Biochemist: The target is a cupin domain-containing protein from Dongia sp.: MGVKLIRFGSNPPAIETGMPGNVISGNPSTKLQNYYTDQTGQFFAGIWESAPGKWQVSYGEEEFCAILAGKAVLTNVEGVAETFQKGDAFVIPKGFTGSWETIEAVKKWYVIFEPKV

The starting binder is an antibody Fv: VH: DVQLQESGPSLVKPSQTLSLTCSVTGDSVRSGRYSWIRKFPGNRLEYMGFVALEDIISYNPSLKSRISITRDTSKNQYYLDLNSVTTEDTATYYCANMKRGYWGQGTLVTVSA VL: DIVLTQSPATLSVTPGNSVSLSCRASQSLENKMHWYQQKSHESPRLLIKYASTLISGIPSRFSGSGSGTDFTLSINSVETEDFGMYFCQQSQESLYTFGGGTKLEIK

A model of the two together, with the target as the first chain:
């Protein structure tokens, strides 16, 4: 019996909605559809959206992001800022701390790896 | 075999912060939605809020100014902080993954001078 | 918030008889309504998901029906272990809400 592939858009999971913690400004309502979690609970893949706003972040996991729409700025604790927009892909490594700002409503694909010690 | 277990004080004084821990075994606290629910004397249930993947957090509006839910994936735990408690916050507090049908056994917290 | 109104608040029944519990929603849930049982000193137990799907391990005397705003939990031939509280819960919105509960007690 073969393992089936999971296509984003097919049999979509329920949309999870909420807000990030530690909001600095704006009202960044968020939506999430997590299409896949592996059996170990360490690998996740799905679609995430955010309305404009800024919040503090601290990553305990590795995250790949592909921006499908909108514009975001990530700033580290030393104040170094980088802008990402439609067509950009990047990795947020474990240990990144700083802020995420959604400038224009963002839609992204994500892949997350949660390491075990 | 998934288990959730609440821990924390059973007695809190008014105006203080109620702090509870939910320890999760057999499942990752990062996967899916982990929630806090409380049951008042008189058997009314109140959904307090949740934390989910991508640190999406949502709080019951009636608690918004007082509640904080956080998560520590390295310990496989998540937490409830409820500030400025009154005797009306006396309840049995549950942690749960409701979509998968897992509940802790509940912990009674009494708010009394 | 979606308000769930359960009726009656208390339902007294002789074991062996059948009962129906009502849950009404302030707006359409489609089928995203679930039923819980809670006995004294226990955690809530999911009985029915998505209005009518019986959870594995729950006795077949329990059934659920309805959609939209009106939902019913039916218990055929109530047994003594069935006494306790029953709650409906909606998952149409991310922030879940519960009904006020129906207490099922011995007549």
């Amino acid at each position: 019996m073969g393992v089936k592939l999971i296509r984003f858009g097919s049999n979509p999971p329920a949309i999870e909605t909420g807000m990030p913690g530690n909001v600095i400004s704006g009202n960044p309502s968020t939506k999430l559809q997590n299409y896949y979690t592996d059996q170990t609970g360490q690998f996740f893949a799905g679609i995430w959206e955010s309305a404009p706003g800024k919040w503090q972040v601290s990553y305990g996991e590795e995250e790949f992001c592909a921006i499908l729409a909108g514009k975001a700025v990530l700033t580290n604790v030393e104040g170094v800022a980088e802008t990402f927009q439609k067509g950009d892909a990047f990795v947020i490594p474990k240990g990144f701390t700083g802020s995420w700002e959604t400038i224009e409503a963002v839609k992204k694909w994500y892949v997350i790896f949660e390491p075990k010690v | 075999d998934v288990q959730l277990q609440e821990s924390g004080p059973s007695l809190v004084k008014p105006s203080q912060t109620l702090s509870l821990t939910c320890s999760v075994t057999g499942d990752s606290v990062r996967s899916g939605r982990y929630s806090w629910i409380r049951k008042f004397p008189g058997n009314r249930l109140e959904y307090m809020g949740f934390v989910a993947l991508e640190d999406i957090i949502s709080y019951n509006p009636s608690l918004k100014s007082r509640i904080s839910i956080t998560r520590d994936t390295s310990k496989n735990q998540y937490y409830l902080d409820l500030n400025s408690v009154t005797t009306e916050d006396t309840a049995t507090y549950y942690c749960a993954n409701m979509k998968r049908g897992y509940w802790g056994q509940g912990t009674l917290v009494t708010v009394s001078a | 918030d979606i308000v769930l109104t359960q009726s009656p608040a208390t339902l007294s029944v002789t074991p062996g008889n059948s009962v129906s519990l009502s849950c009404r929603a302030s707006q359409s849930l489609e089928n995203k309504m679930h039923w819980y049982q809670q006995k004294s000193h226990e955690s809530p137990r999911l009985l029915i998901k998505y209005a009518s799907t019986l959870i594995s391990g729950i006795p077949s005397r329990f059934s659920g029906s309805g959609s939209g705003t009106d939902f019913t939990l039916s218990i055929n031939s109530v047994e003594t272990e069935d006494f306790g509280m029953y709650f409906c819960q909606q998952s149409q919105e991310s922030l879940y809400t519960f009904g006020g509960g129906t207490k099922l007690e011995i007549k």

What does the site look like?

Structural biologist: It is mostly strands, with a largely hydrophobic patch formed by L32, F44, W48, Y110 and I112, and a stretch from E16 to M19 that offers backbone hydrogen bonds. Antibody residues carry HC or LC, for heavy or light chain, and are numbered sequentially along each chain; unprefixed residues are the target's. CDR-H2 covers the patch, and HC I57 pairs backbone to backbone with M19. In CDR-H1, HC R30 and HC R33 form salt bridges with E114 and E16, respectively. All structures and binding effects here are computed, not measured.

Biochemist: Take that design as the parent. Is HC I56→K likely to gain or lose affinity?

Structural biologist: Likely to lose a great deal. This CDR-H2 isoleucine lies against T17, G18, T30, K31 and L32, and with lysine no reliable binding pose emerges. Burying a charge in that snug spot is probably costly.

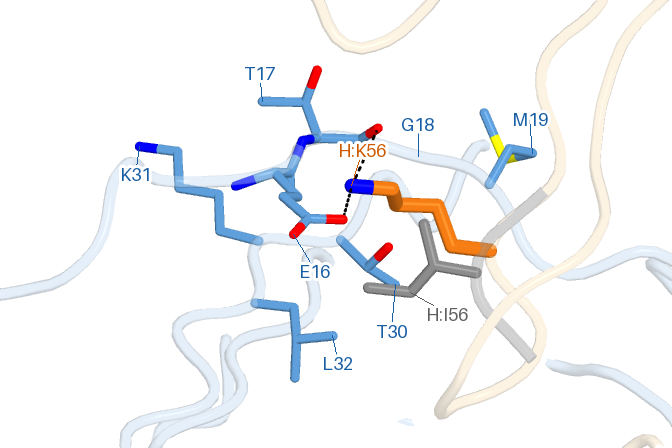
HC I56→K near T17, G18, T30 and L32, with the old side chain gray, the new one orange and target residues blue. Dashes in these pictures mark polar contacts in a single prediction; the discussion ignores those that don't recur across predictions.

Biochemist: Can HC A52→D be regarded as beneficial?

Structural biologist: No, it is predicted to be very detrimental. The alanine, also in CDR-H2, just grazes E16, and the variant cannot be placed with confidence. Aspartate may be repelled by that glutamate, or simply be too large.

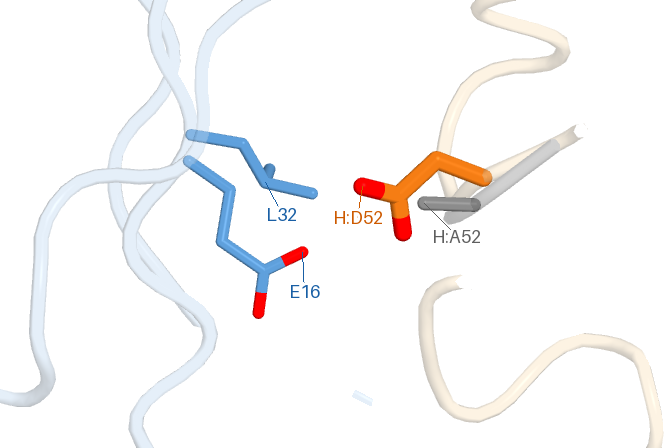
HC A52→D beside E16 and L32.

Biochemist: I'm worried HC F50→I with HC E54→P might wreck binding. Should I be?

Structural biologist: Yes, binding is predicted to worsen sharply. In the parent's CDR-H2, HC F50 rests on E16, while HC E54 contacts L32, W48 and I112 and forms a salt bridge with K108. The variant has no dependable pose. Proline removes the charge and could distort the loop, but the two mutations cannot be judged separately.

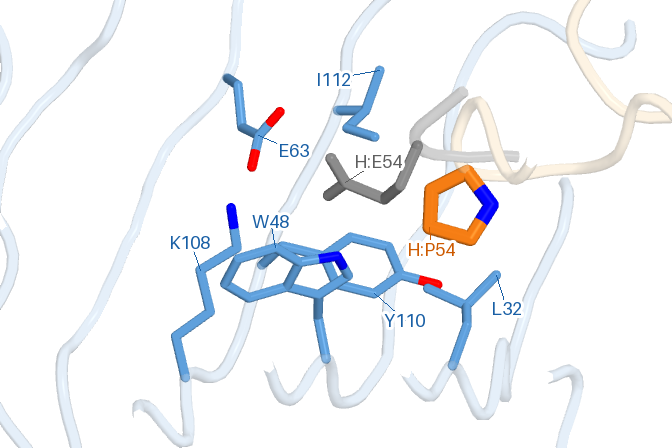
HC E54→P near L32, W48, K108 and I112, with the variant overlaid on the parent's pose.

Biochemist: Would HC A52→K gain or lose affinity?

Structural biologist: It is likely to lose heavily, and its placement is uncertain. Lysine might seem a good partner for nearby E16, but both charges fare badly here, which suggests there is room for little more than alanine.

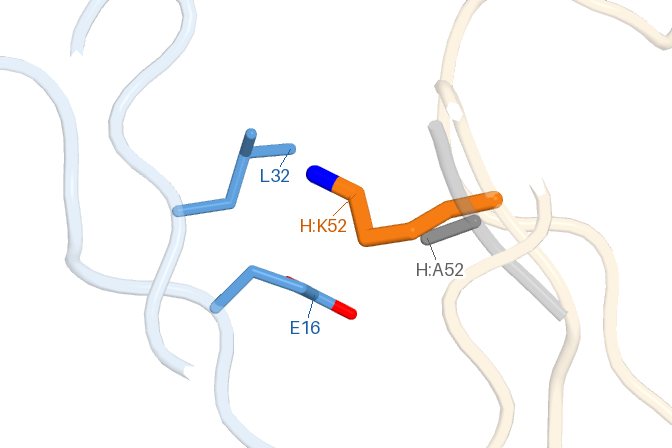
HC A52→K near E16 and L32, with the variant overlaid on the parent's pose.

Biochemist: Does HC S58→K with LC S94→P help engage the target?

Structural biologist: No, the pair is predicted to do severe harm. HC S58 in CDR-H2 brushes T17 and G18, and LC S94 in CDR-L3 hydrogen-bonds to the T17 backbone. Proline has no hydroxyl for that bond, though without a credible pose either mutation could be responsible.

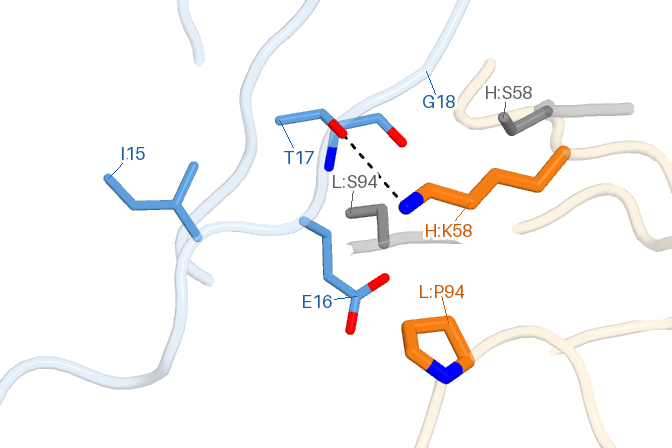
HC S58→K and LC S94→P alongside I15, E16, T17 and G18.

Biochemist: Should I worry about HC D55→Y with HC I56→Y?

Structural biologist: Yes, predicted binding is far worse. HC D55 only skims M19, P20 and G21, whereas HC I56 is closely surrounded. Two aromatic rings may overcrowd CDR-H2, but the modelled complex is too uncertain to show that.

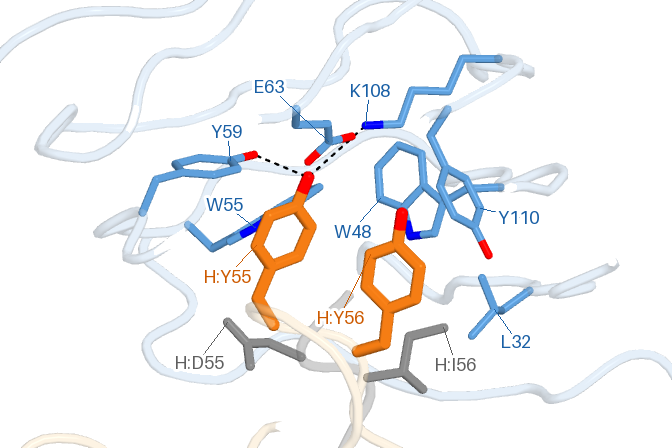
HC D55→Y and HC I56→Y with L32, W48, W55, Y59 and Y110.

Biochemist: How do you assess the affinity of HC F50→D with HC L53→R?

Structural biologist: Likely to fall steeply, with no settled pose. HC L53 in CDR-H2 nestles among L32, N34, F44, Y110 and I112, a mostly nonpolar setting for an arginine. The aspartate, meanwhile, brings a like charge toward E16. Either could hurt.

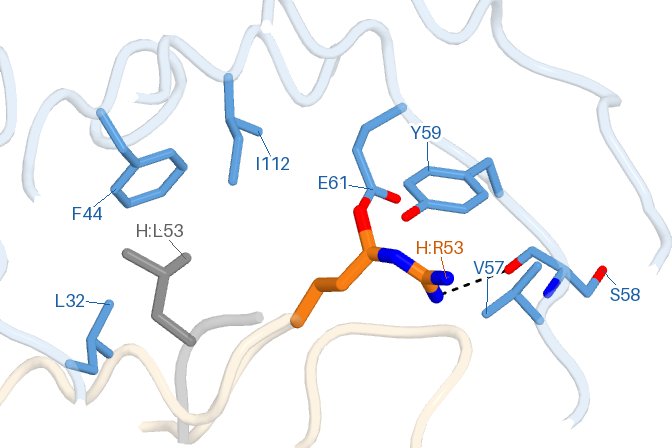
HC L53→R with L32, F44, Y59, E61 and I112.

Biochemist: Is LC S94→L beneficial on its own?

Structural biologist: No, it is predicted to be detrimental. Leucine rests against T17 but gives up the hydrogen bond to its backbone, and HC S31 loses its packing with F44. Nonpolar contact seems a poor substitute for that bond.

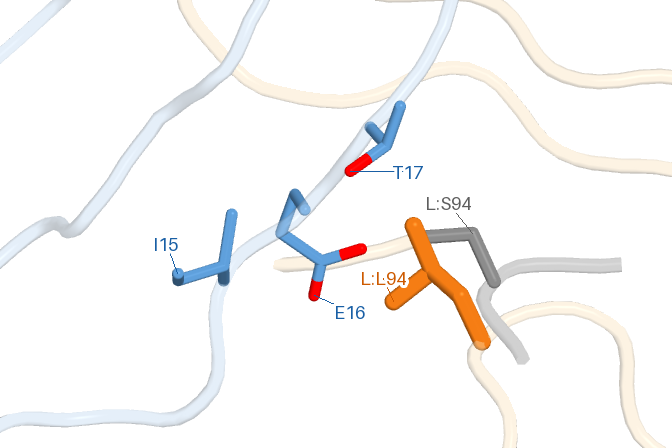
LC S94→L next to I15, E16 and T17.

Biochemist: Might HC I56→S with HC S58→F damage binding?

Structural biologist: Yes, it is expected to weaken. Serine keeps only faint contact with T30 and L32, and the phenylalanine hardly reaches T17. The likeliest cause is the lost isoleucine packing, though this step doesn't isolate it.

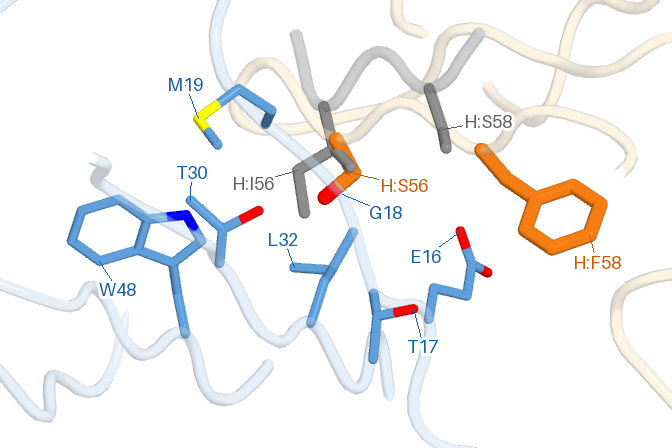
HC I56→S and HC S58→F near T17, G18, T30 and L32.

Biochemist: Is HC R30→L likely to gain or lose affinity?

Structural biologist: Likely to gain. The salt bridge from CDR-H1 to E114 goes, but leucine still lies against E114 and adds F44 and E61, although HC S31 slips off F44. Covering the edge of the hydrophobic patch may be worth more than the ion pair. This variant becomes the parent.

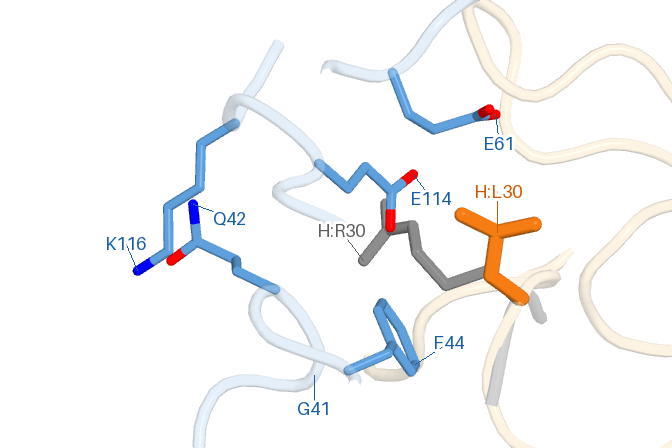
HC R30→L among F44, E61 and E114.

Biochemist: Can HC L53→V with HC I56→N be considered an improvement on it?

Structural biologist: No, the prediction is unfavorable. The shorter valine loses I112. Asparagine keeps L32 and hydrogen-bonds to T30 and the E16 backbone, but no longer packs along T17 and G18. Elsewhere, HC A52 eases off E16, HC E54 leaves I112, and LC S94 loses its T17 backbone bond. The new hydrogen bonds apparently don't repay those losses.

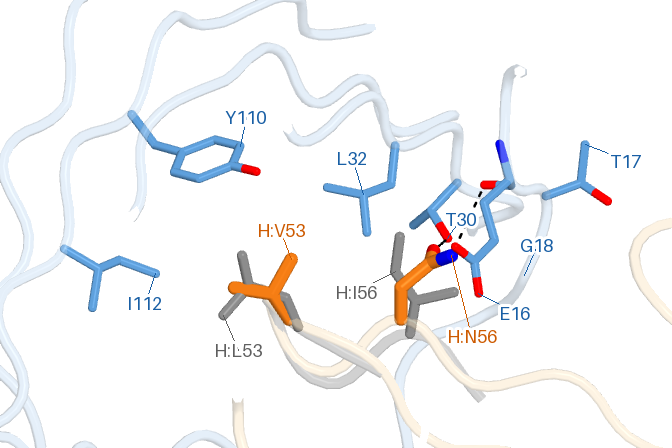
HC L53→V and HC I56→N with E16, T30, L32, Y110 and I112.

Biochemist: I'm uneasy about HC L53→R alone. Should I be?

Structural biologist: Yes, binding is predicted to be much weaker, with no trustworthy pose. This step shows that arginine is enough to do the damage, presumably by forcing a long, charged side chain into leucine's place against F44, Y110 and I112.

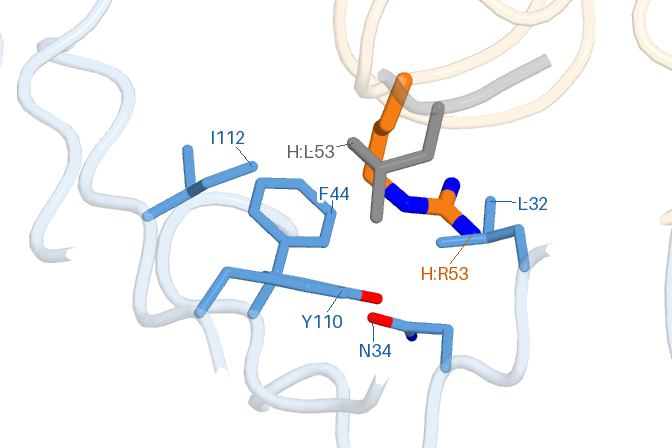
HC L53→R amid L32, N34, F44, Y110 and I112.

Biochemist: Which way is affinity likely to move with HC I56→V and LC L95→V?

Structural biologist: Likely up. HC V56 keeps T17, G18 and L32 and exchanges T30 and K31 for E16, while HC A52 loses packing with E16 and HC L53 with L32. Valine preserves the branched, nonpolar character that the other replacements lacked. LC position 95, in CDR-L3, makes no lasting target contact with either side chain. The contacts don't clearly explain the gain, so the credit stays with the pair, and both carry forward.

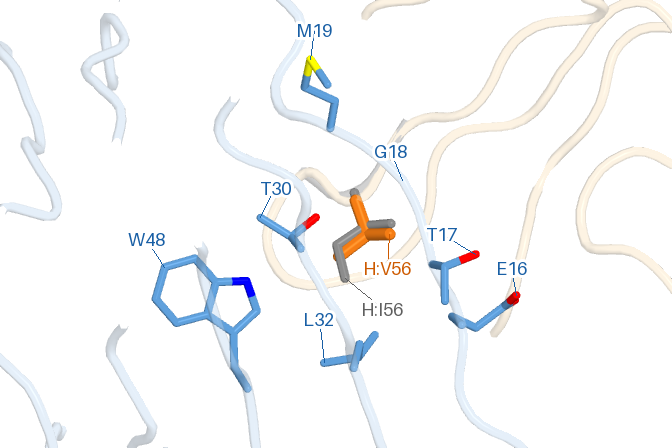
HC I56→V against E16, T17, G18 and L32.

Biochemist: Is HC F50→Y with LC S94→L good for engagement?

Structural biologist: No, it is computed to be strongly detrimental. Tyrosine hydrogen-bonds to E16 and the T17 backbone, and framework residue HC T73 gains a bond to the G60 backbone. But leucine forfeits the serine's hydrogen bonding with T17, and HC V56 loses T17 too. LC S94→L hurts an earlier parent by itself, so it probably contributes; the tyrosine's share is unknown.

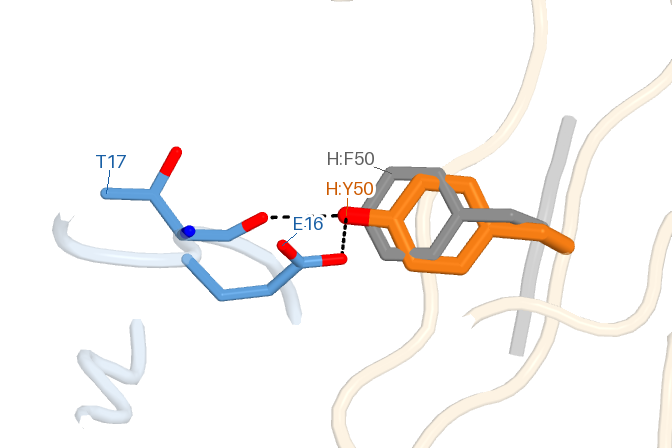
HC F50→Y beside E16 and T17.

Biochemist: Is HC D55→N any cause for concern?

Structural biologist: No, it seems to leave predicted binding alone. Both side chains lightly touch M19 and P20, and asparagine also grazes G21. The charge appears to matter little at this fringe position. The parent keeps its aspartate.

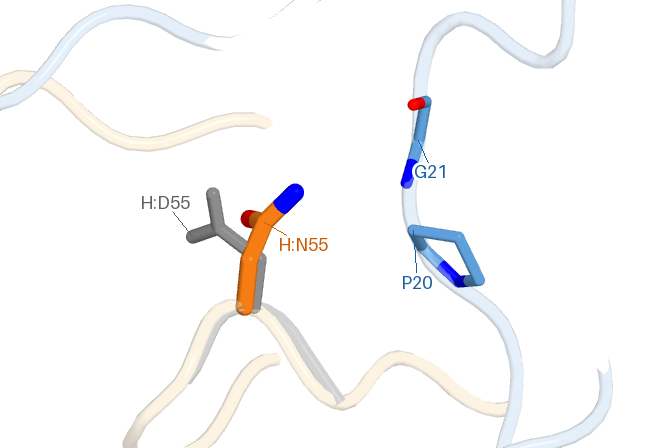
HC D55→N near P20 and G21.

Biochemist: Would HC L53→V by itself gain or lose affinity?

Structural biologist: It is likely to lose. Valine keeps N34 and picks up L32, but lets go of F44, Y110 and I112, and HC F50 comes off E16. Being hydrophobic seems insufficient here without leucine's reach.

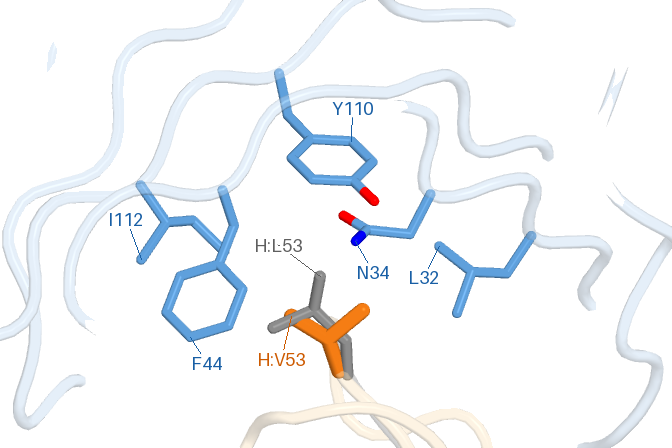
HC L53→V with L32, N34, F44, Y110 and I112.

Biochemist: Can HC E54→L with HC S58→G be called beneficial?

Structural biologist: No, it is predicted to be inconsequential. Leucine retains W48, Y110 and I112, losing L32 and the K108 salt bridge, but it also removes a negative charge close to E63. Those effects may cancel. Glycine has no persistent target contact, LC S94 gains packing with T17, and HC F50 loses it with E16. The parent is unchanged.

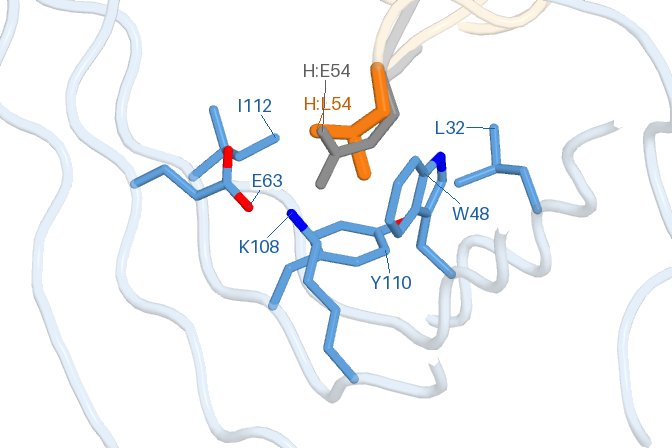
HC E54→L among W48, E63, K108, Y110 and I112.

Biochemist: I'm worried HC S31→R with HC R33→K might spoil binding. Should I be?

Structural biologist: No, these CDR-H1 mutations are expected to enhance it. Where serine only brushes T37, G41 and F44, arginine settles against T37 and G41. Lysine preserves the packing and salt bridge with E16. LC S94 gains hydrogen bonds to E16 and the I15 backbone, while HC S28 loses packing with G41 and HC F50 with E16. Arginine's longer reach may help, but neither mutation is tested alone. Both are kept.

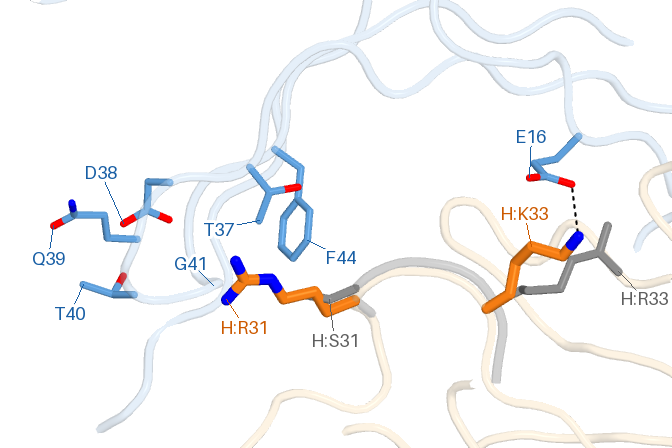
HC S31→R and HC R33→K with E16, T37, G41 and F44.

Biochemist: Which design comes out best overall?

Structural biologist: The one combining HC R30→L, HC S31→R, HC R33→K, HC I56→V and LC L95→V. It is predicted to bind far better than the start, with a confidently modelled interface. Its sequence is: VH: DVQLQESGPSLVKPSQTLSLTCSVTGDSVLRGKYSWIRKFPGNRLEYMGFVALEDVISYNPSLKSRISITRDTSKNQYYLDLNSVTTEDTATYYCANMKRGYWGQGTLVTVSA VL: DIVLTQSPATLSVTPGNSVSLSCRASQSLENKMHWYQQKSHESPRLLIKYASTLISGIPSRFSGSGSGTDFTLSINSVETEDFGMYFCQQSQESVYTFGGGTKLEIK

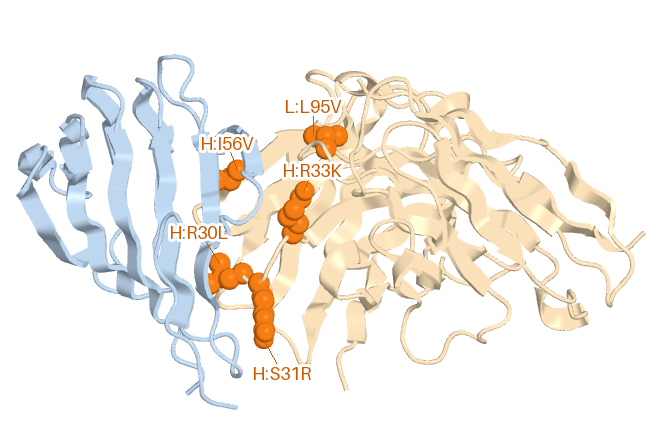
The final complex, with the target pale blue, the binder pale orange and the side chains that differ from the start as orange spheres.

Biochemist: So what does this target want from a binder?

Structural biologist: The predictions favor closely fitted nonpolar side chains in CDR-H2: leucine at HC 53 to reach F44, Y110 and I112, and valine or isoleucine at HC 56 against T17, G18 and L32. HC 54 covers W48, with glutamate pairing to K108, though leucine is tolerated alongside HC S58→G. In CDR-H1 they favor leucine at HC 30 beside F44 and, taken together, arginine at HC 31 and lysine at HC 33, which keeps a positive charge at E16.

Hydrogen bonds frame that packing. HC I57 pairs with the M19 backbone, serine at LC 94 engages I15 to T17, HC S28 meets E114, and HC T73 meets E61.

The predictions argue against charged residues at HC 52, 53 or 56, shortening the leucine at HC 53, and trading the LC S94 hydroxyl for a nonpolar group. Nor do they reward new hydrogen bonds that come at the expense of established contacts around T17.